Sequence changes in a nanobody against a bacterial UspA domain-containing protein

The target was a bacterial UspA domain-containing protein: MRASRIVLAVALQRYVDFPPVALRAREVAAALARAGDSAVEVVTVEAPGALLPGLETAEEKLGRFVRGLRDQGLEAEGHLLTGRPAERIPPFVVHCGADFLVIGSHSKRNLLDVGIGATANALVRACPCPVVMVWPTREESARARELMIPAYPFIFPYG

The starting nanobody, numbered sequentially along its chain, was: QVQLVESGGGLVQAEGSLRLSCLVSGDTFSTSSLGWYRQAPGKQREFVARINPDGRTGYADSVRGRFTISKDNSKKTLYLQMGSLQPEDTAVYYCRLYSYGFYWGQGTQVTVSS

All structures and outcomes here were predicted by computer rather than measured.

Round 1 tried R50K/Y100S. The binder's R50, in CDR2, formed salt bridges with target E46 and E59 and rested against L51, while Y100, in CDR3, only grazed target L81. With the starting design as the baseline, the pair sharply lowered predicted affinity. No reliable pose emerged. Lysine keeps the charge but lacks arginine's broad guanidinium group, so it may have served the acidic patch less well, though Y100S could also have contributed.

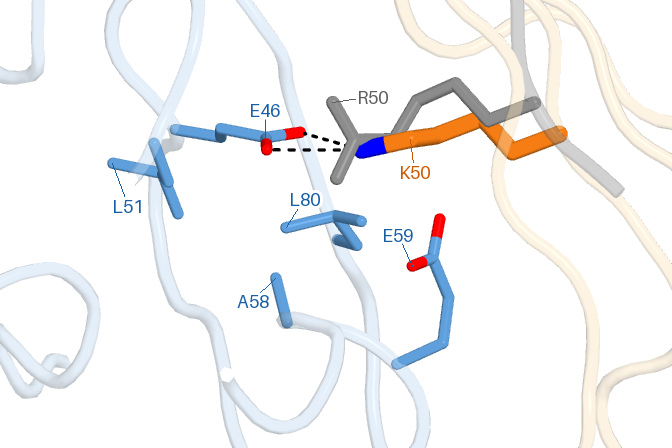
R50K near target E46, L51 and E59, with the old side chain gray, the new one orange and target residues blue. The close-ups each come from a single predicted structure, whose polar contacts are dashed; some don't hold up in repeat predictions, and the text doesn't count them.

Round 2 made two CDR3 changes, Y98L/G101A. Y98 hydrogen-bonded to target E59, lay against E59, L80 and T82, and paired its backbone with that of T82. The binder's G101 lightly touched target H79, L81 and F92. Once both changes were in the sequence, expected affinity was far lower. The binder could not be placed with confidence. Leucine may have fitted poorly against the target strand, or alanine may have restricted a turn that relied on glycine.

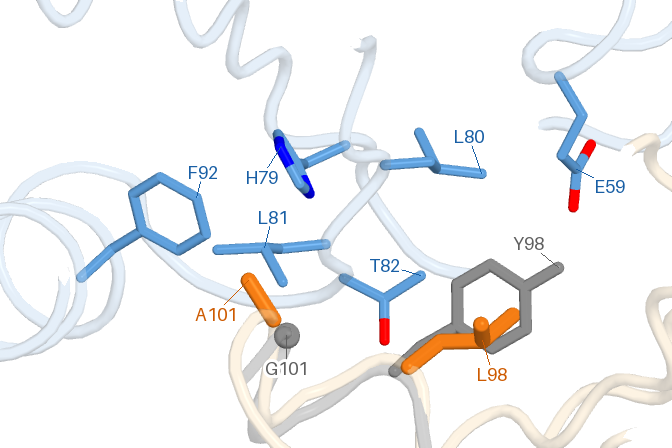
Y98L/G101A laid onto the earlier pose, near target E59, L80, T82 and F92.

Round 3 tested G58L/Y98Q, replacing a CDR2 glycine that brushed target L51 and the tyrosine that spanned target E59, L80 and T82. This binder was predicted to underperform the incumbent, still the starting design, by a wide margin. Its position was uncertain. Polar glutamine would plausibly cover target L80 poorly, but the added bulk at binder position 58 was another suspect.

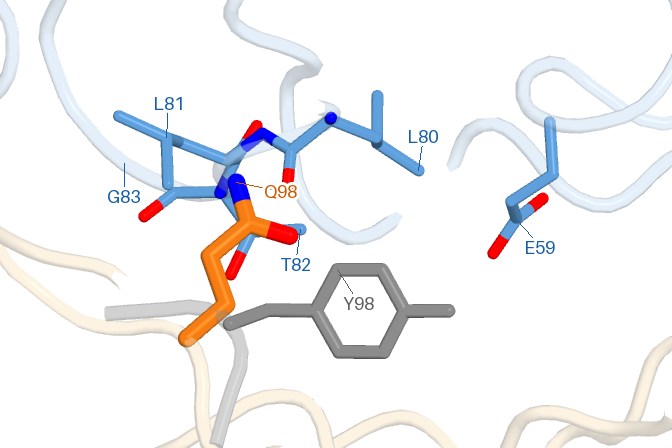
Y98Q laid onto the earlier pose, near target E59, L80 and T82.

Round 4 introduced R96E/Y98L. R96, in CDR3, hydrogen-bonded to the backbone of target L80, a residue that the binder's Y98 also leaned on. With these changes, the complex was expected to form much less readily. There was no dependable structure to inspect. Glutamate cannot ordinarily donate a hydrogen bond as arginine does, but Y98L had already appeared in one losing pair, so the charge reversal could not be blamed alone.

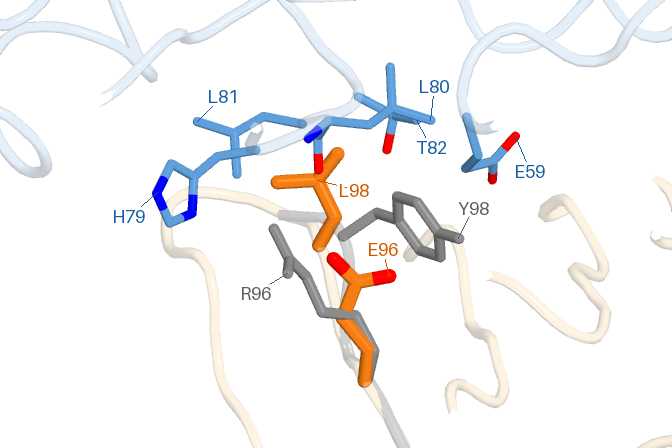
R96E/Y98L laid onto the earlier pose, near target E59, H79, L80 and T82.

Round 5 brought N52M/Y98R. N52, in CDR2, sat against target L51, and binder Y98 still met target E59, L80 and T82. The modelled interface was plausibly much less stable afterward, and no convincing pose was found. Arginine might seem a natural partner for target E59, but any attraction was apparently outweighed by poor fit or by the accompanying methionine.

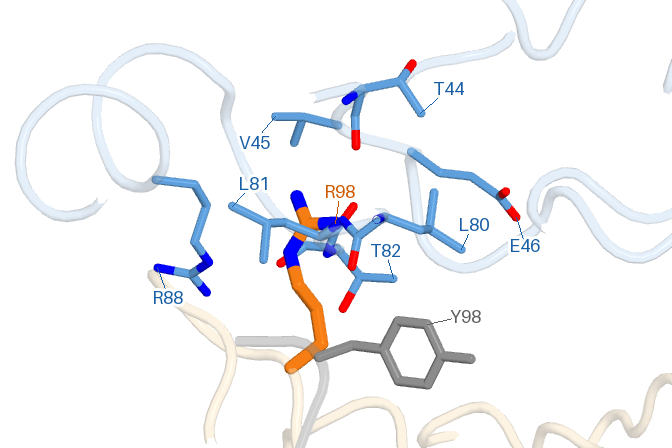
Y98R laid onto the earlier pose, near target E46, L80, T82 and R88.

Round 6 tried Y59I/F102M. The binder's Y59, in CDR2, skimmed target T57 and E60, whereas F102, in CDR3, nestled against the target's helical residues P91, F92 and H95. The model suggested that the pair greatly hindered recognition. The new contacts were unresolved, though flexible methionine may have been a poor substitute for a flat ring on that ring-rich surface.

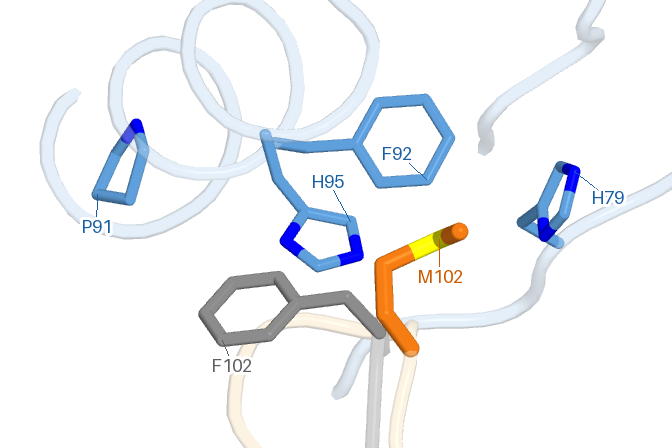
F102M beside target P91, F92 and H95.

Round 7 tested R56G/R96K. Both arginines hydrogen-bonded to the target's backbone, R56 from CDR2 to L51 and R96 to L80. Relative to the incumbent, the pair raised predicted affinity, and it was carried forward. K96 kept the bond to target L80, while G56 retained only a glancing contact with target L51. The bond from R56 thus seemed dispensable, but the contacts did not explain the gain.

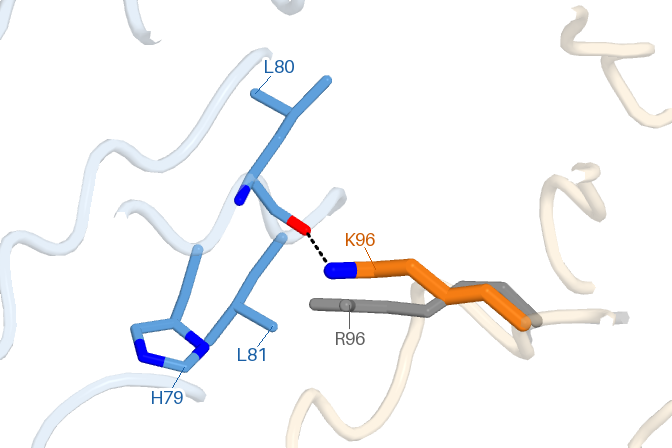
R96K beside target H79, L80 and L81.

Round 8 applied K96L/F102Y to the new incumbent, in which K96 bonded to the backbone of target L80 and F102 covered target P91, F92 and H95. With these in the sequence, computed affinity was much lower. No trustworthy pose resulted. Leucine removed a charged hydrogen-bond donor, and tyrosine brought a hydroxyl to a largely nonpolar contact, so either could have been costly.

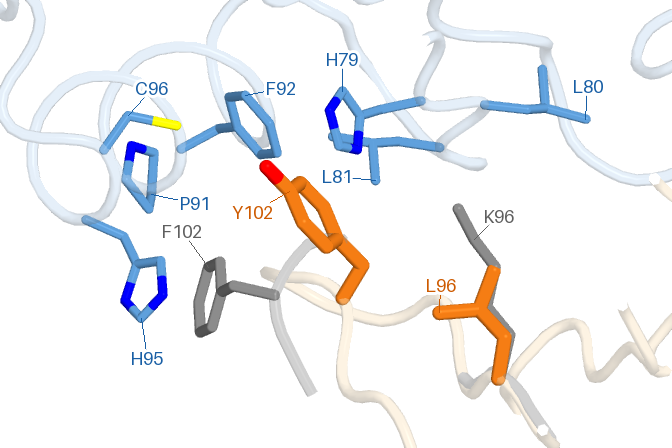
K96L/F102Y laid onto the earlier pose, near target L80, P91, F92 and H95.

Round 9 introduced Y59T/Y98I. Y59 barely reached target T57 and E60, while Y98 had its hydrogen bonds to target E59 and T82 and its contact with L80. This binder was predicted to outbind the incumbent by a large margin and replaced it. T59 remained peripheral, and I98 rested on target L80 alone.

The surrounding contacts shifted too. Binder S33 gained a hydrogen bond to target T82, and framework R45 gained a salt bridge to target E77. Binder R50 settled against target L80 and gave up its bridge to E46. Binder K96 lost its hydrogen bond, and a close approach of like charges between binder D61 and target E60 disappeared. Compact, beta-branched isoleucine may have permitted a better seating that leucine, glutamine and arginine did not, although its effect was never separated from that of Y59T.

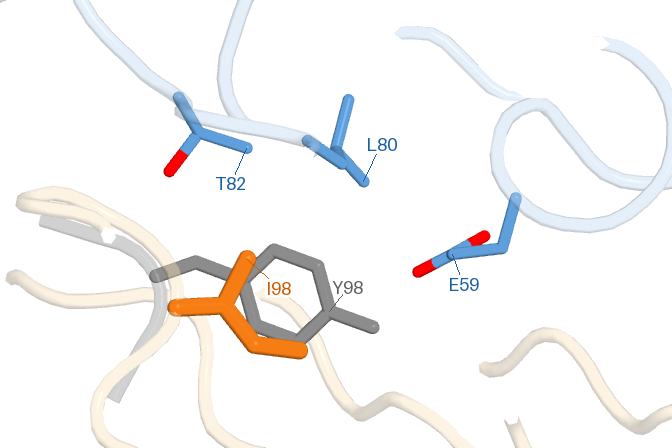
Y98I beside target E59, L80 and T82.

Round 10 brought G58V/F102D. G58 now grazed target T57, and F102 still lay on target P91, F92 and H95. After these changes, the complex was expected to form far less readily. The binder found no clear placement. Burying aspartate against nonpolar rings would probably be expensive, and valine may also have strained the backbone at the former glycine.

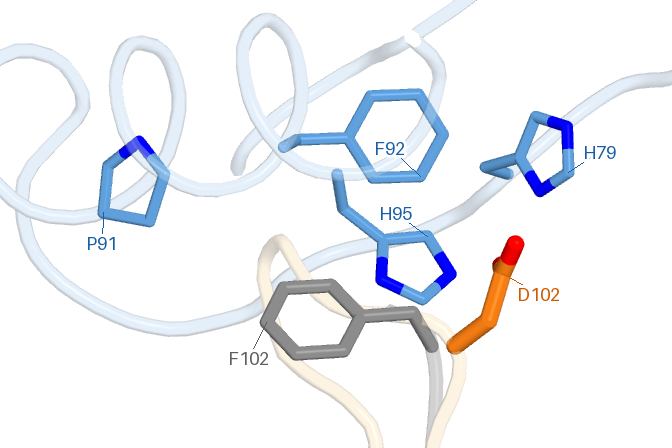
F102D laid onto the earlier pose, near target P91, F92 and H95.

Round 11 tried S33W/S99N. S33, in CDR1, touched and hydrogen-bonded to target T82. S99, in CDR3, bonded to that threonine through both backbone and side chain, and to target R88 through its backbone. The resulting interface was modelled as much less stable, with no reliable pose. Both small serines converged on one target residue, which likely left little room for tryptophan.

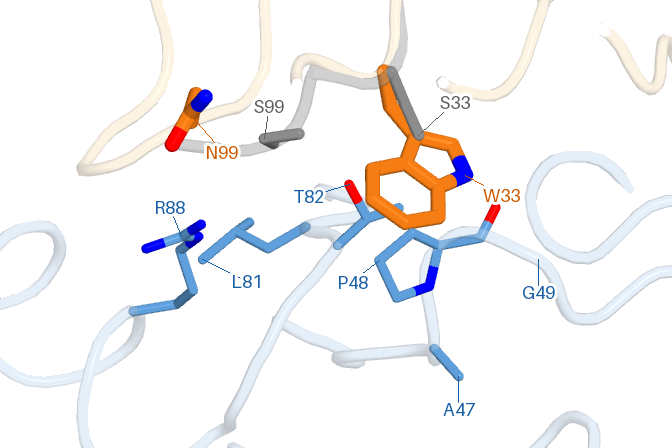
S33W/S99N laid onto the earlier pose, near target P48, T82 and R88.

Round 12 tested S99D/F102Y, altering the serine bonded to target T82 and R88 and the ring lying on target P91, F92 and H95. The model suggested that recognition suffered badly. Yet both new residues kept their predecessors' contacts. Elsewhere, binder S33 lost its hold on target T82, framework F47 left target T57, and binder D61 again approached the like-charged target E60. New contacts from binder R50 to target P48 and binder K96 to target H79 apparently did not compensate. The cost may therefore have come from a shift in the whole binder's seating.

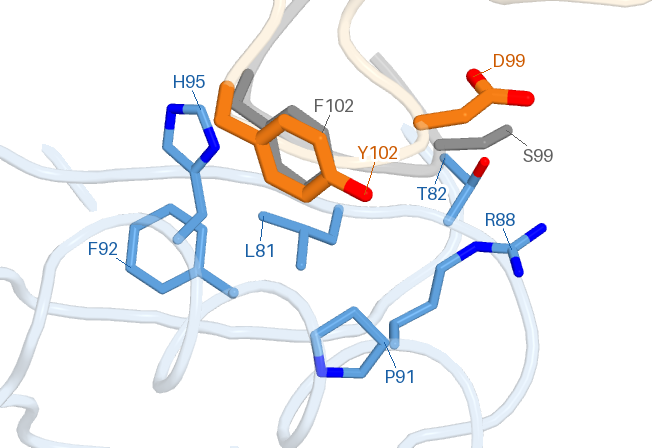
S99D/F102Y beside target T82, R88, P91, F92 and H95.

Round 13 introduced S33T/F102L, at the serine bonded to target T82 and the phenylalanine on target P91, F92 and H95. Against the incumbent, the pair steeply reduced predicted affinity. The pose was too uncertain to read. Both changes were conservative, suggesting that an extra methyl group at position 33, the loss of the ring at 102, or both were enough to spoil the fit.

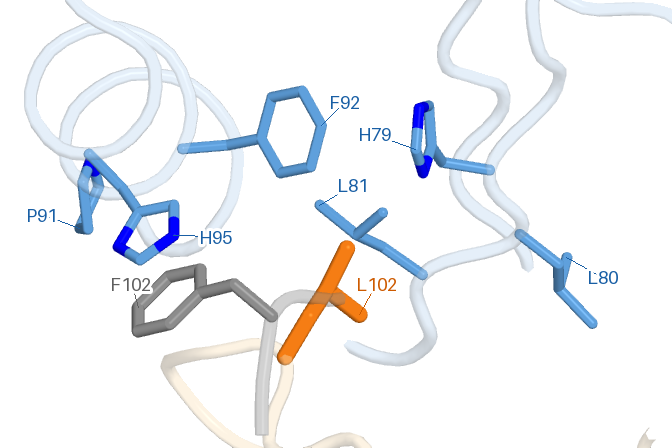
F102L laid onto the earlier pose, near target P91, F92 and H95.

Round 14 brought N52D/G58L. N52 now lay against target P48 and hydrogen-bonded to its backbone, while G58 brushed target T57. Once the pair was in place, expected affinity was far lower. D52 still touched target P48 but lost the bond, consistent with aspartate lacking asparagine's amide donor. L58 reached target L51, but binder F47, P53 and F102 lost their packing against target T57, P48 and P91, respectively. The leucine may have wedged the surfaces apart.

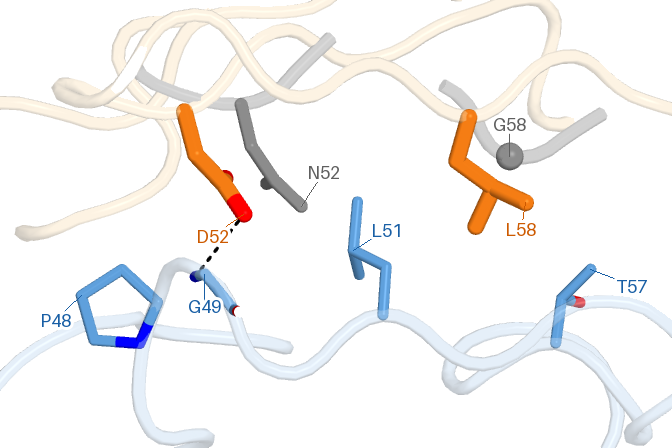
N52D/G58L beside target P48, L51 and T57.

Round 15 tried I98L/F102Q. I98 rested on target L80, and F102 on target P91, F92 and H95. This binder was predicted to fall far short of the incumbent and could not be positioned reliably. Glutamine probably suited the ring-rich patch poorly, and leucine's different branching may have mattered too.

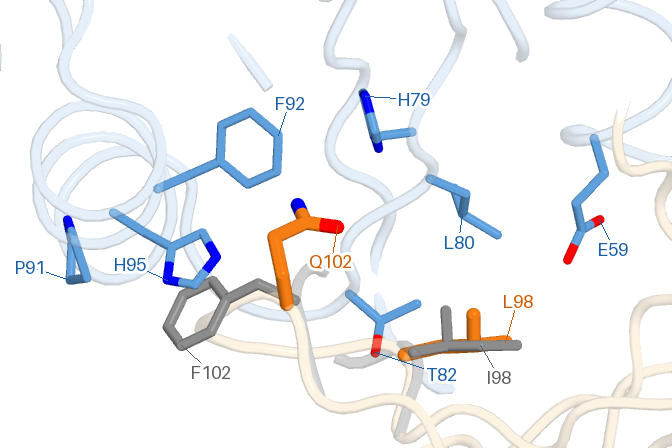
I98L/F102Q laid onto the earlier pose, near target L80, P91, F92 and H95.

The best design came from round 9, carried R56G/Y59T/R96K/Y98I, and was predicted to bind far better than the start, with a confidently modelled interface: QVQLVESGGGLVQAEGSLRLSCLVSGDTFSTSSLGWYRQAPGKQREFVARINPDGGTGTADSVRGRFTISKDNSKKTLYLQMGSLQPEDTAVYYCKLISYGFYWGQGTQVTVSS

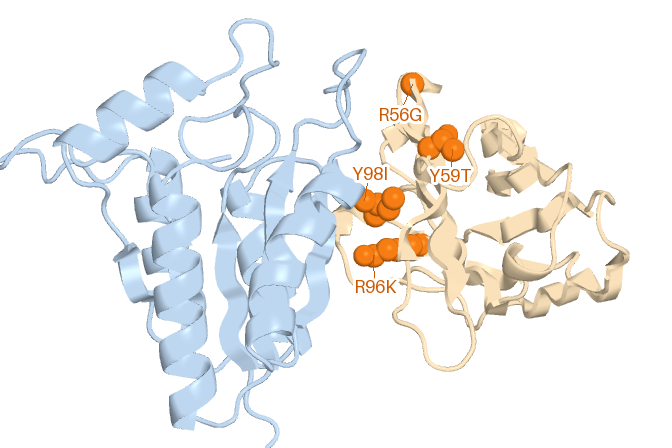
The whole final complex, with the target pale blue, the binder pale orange and the side chains changed by R56G/Y59T/R96K/Y98I as orange spheres.

Because every round paired two changes, preferences at single positions remained inferences. Along the target strand bearing L80 and T82, the predictions favored a compact, nonpolar isoleucine at binder position 98 and small hydrogen-bonding serines at 33 and 99. Against target P91, F92 and H95, they favored phenylalanine at 102, since every pair that replaced it fared far worse. In CDR2 they favored arginine at 50 for target E59 and L80, an amide donor at 52 for the backbone of target P48, and glycine at 58. The binder's framework also carried the interface, with Q44, R45, F47 and D61 meeting target R70, E77, T57 and E60, respectively. The predictions argued against bulk at binder positions 33 and 58, new acidic side chains at 52, 96, 99 and 102, and leucine, glutamine or arginine at 98.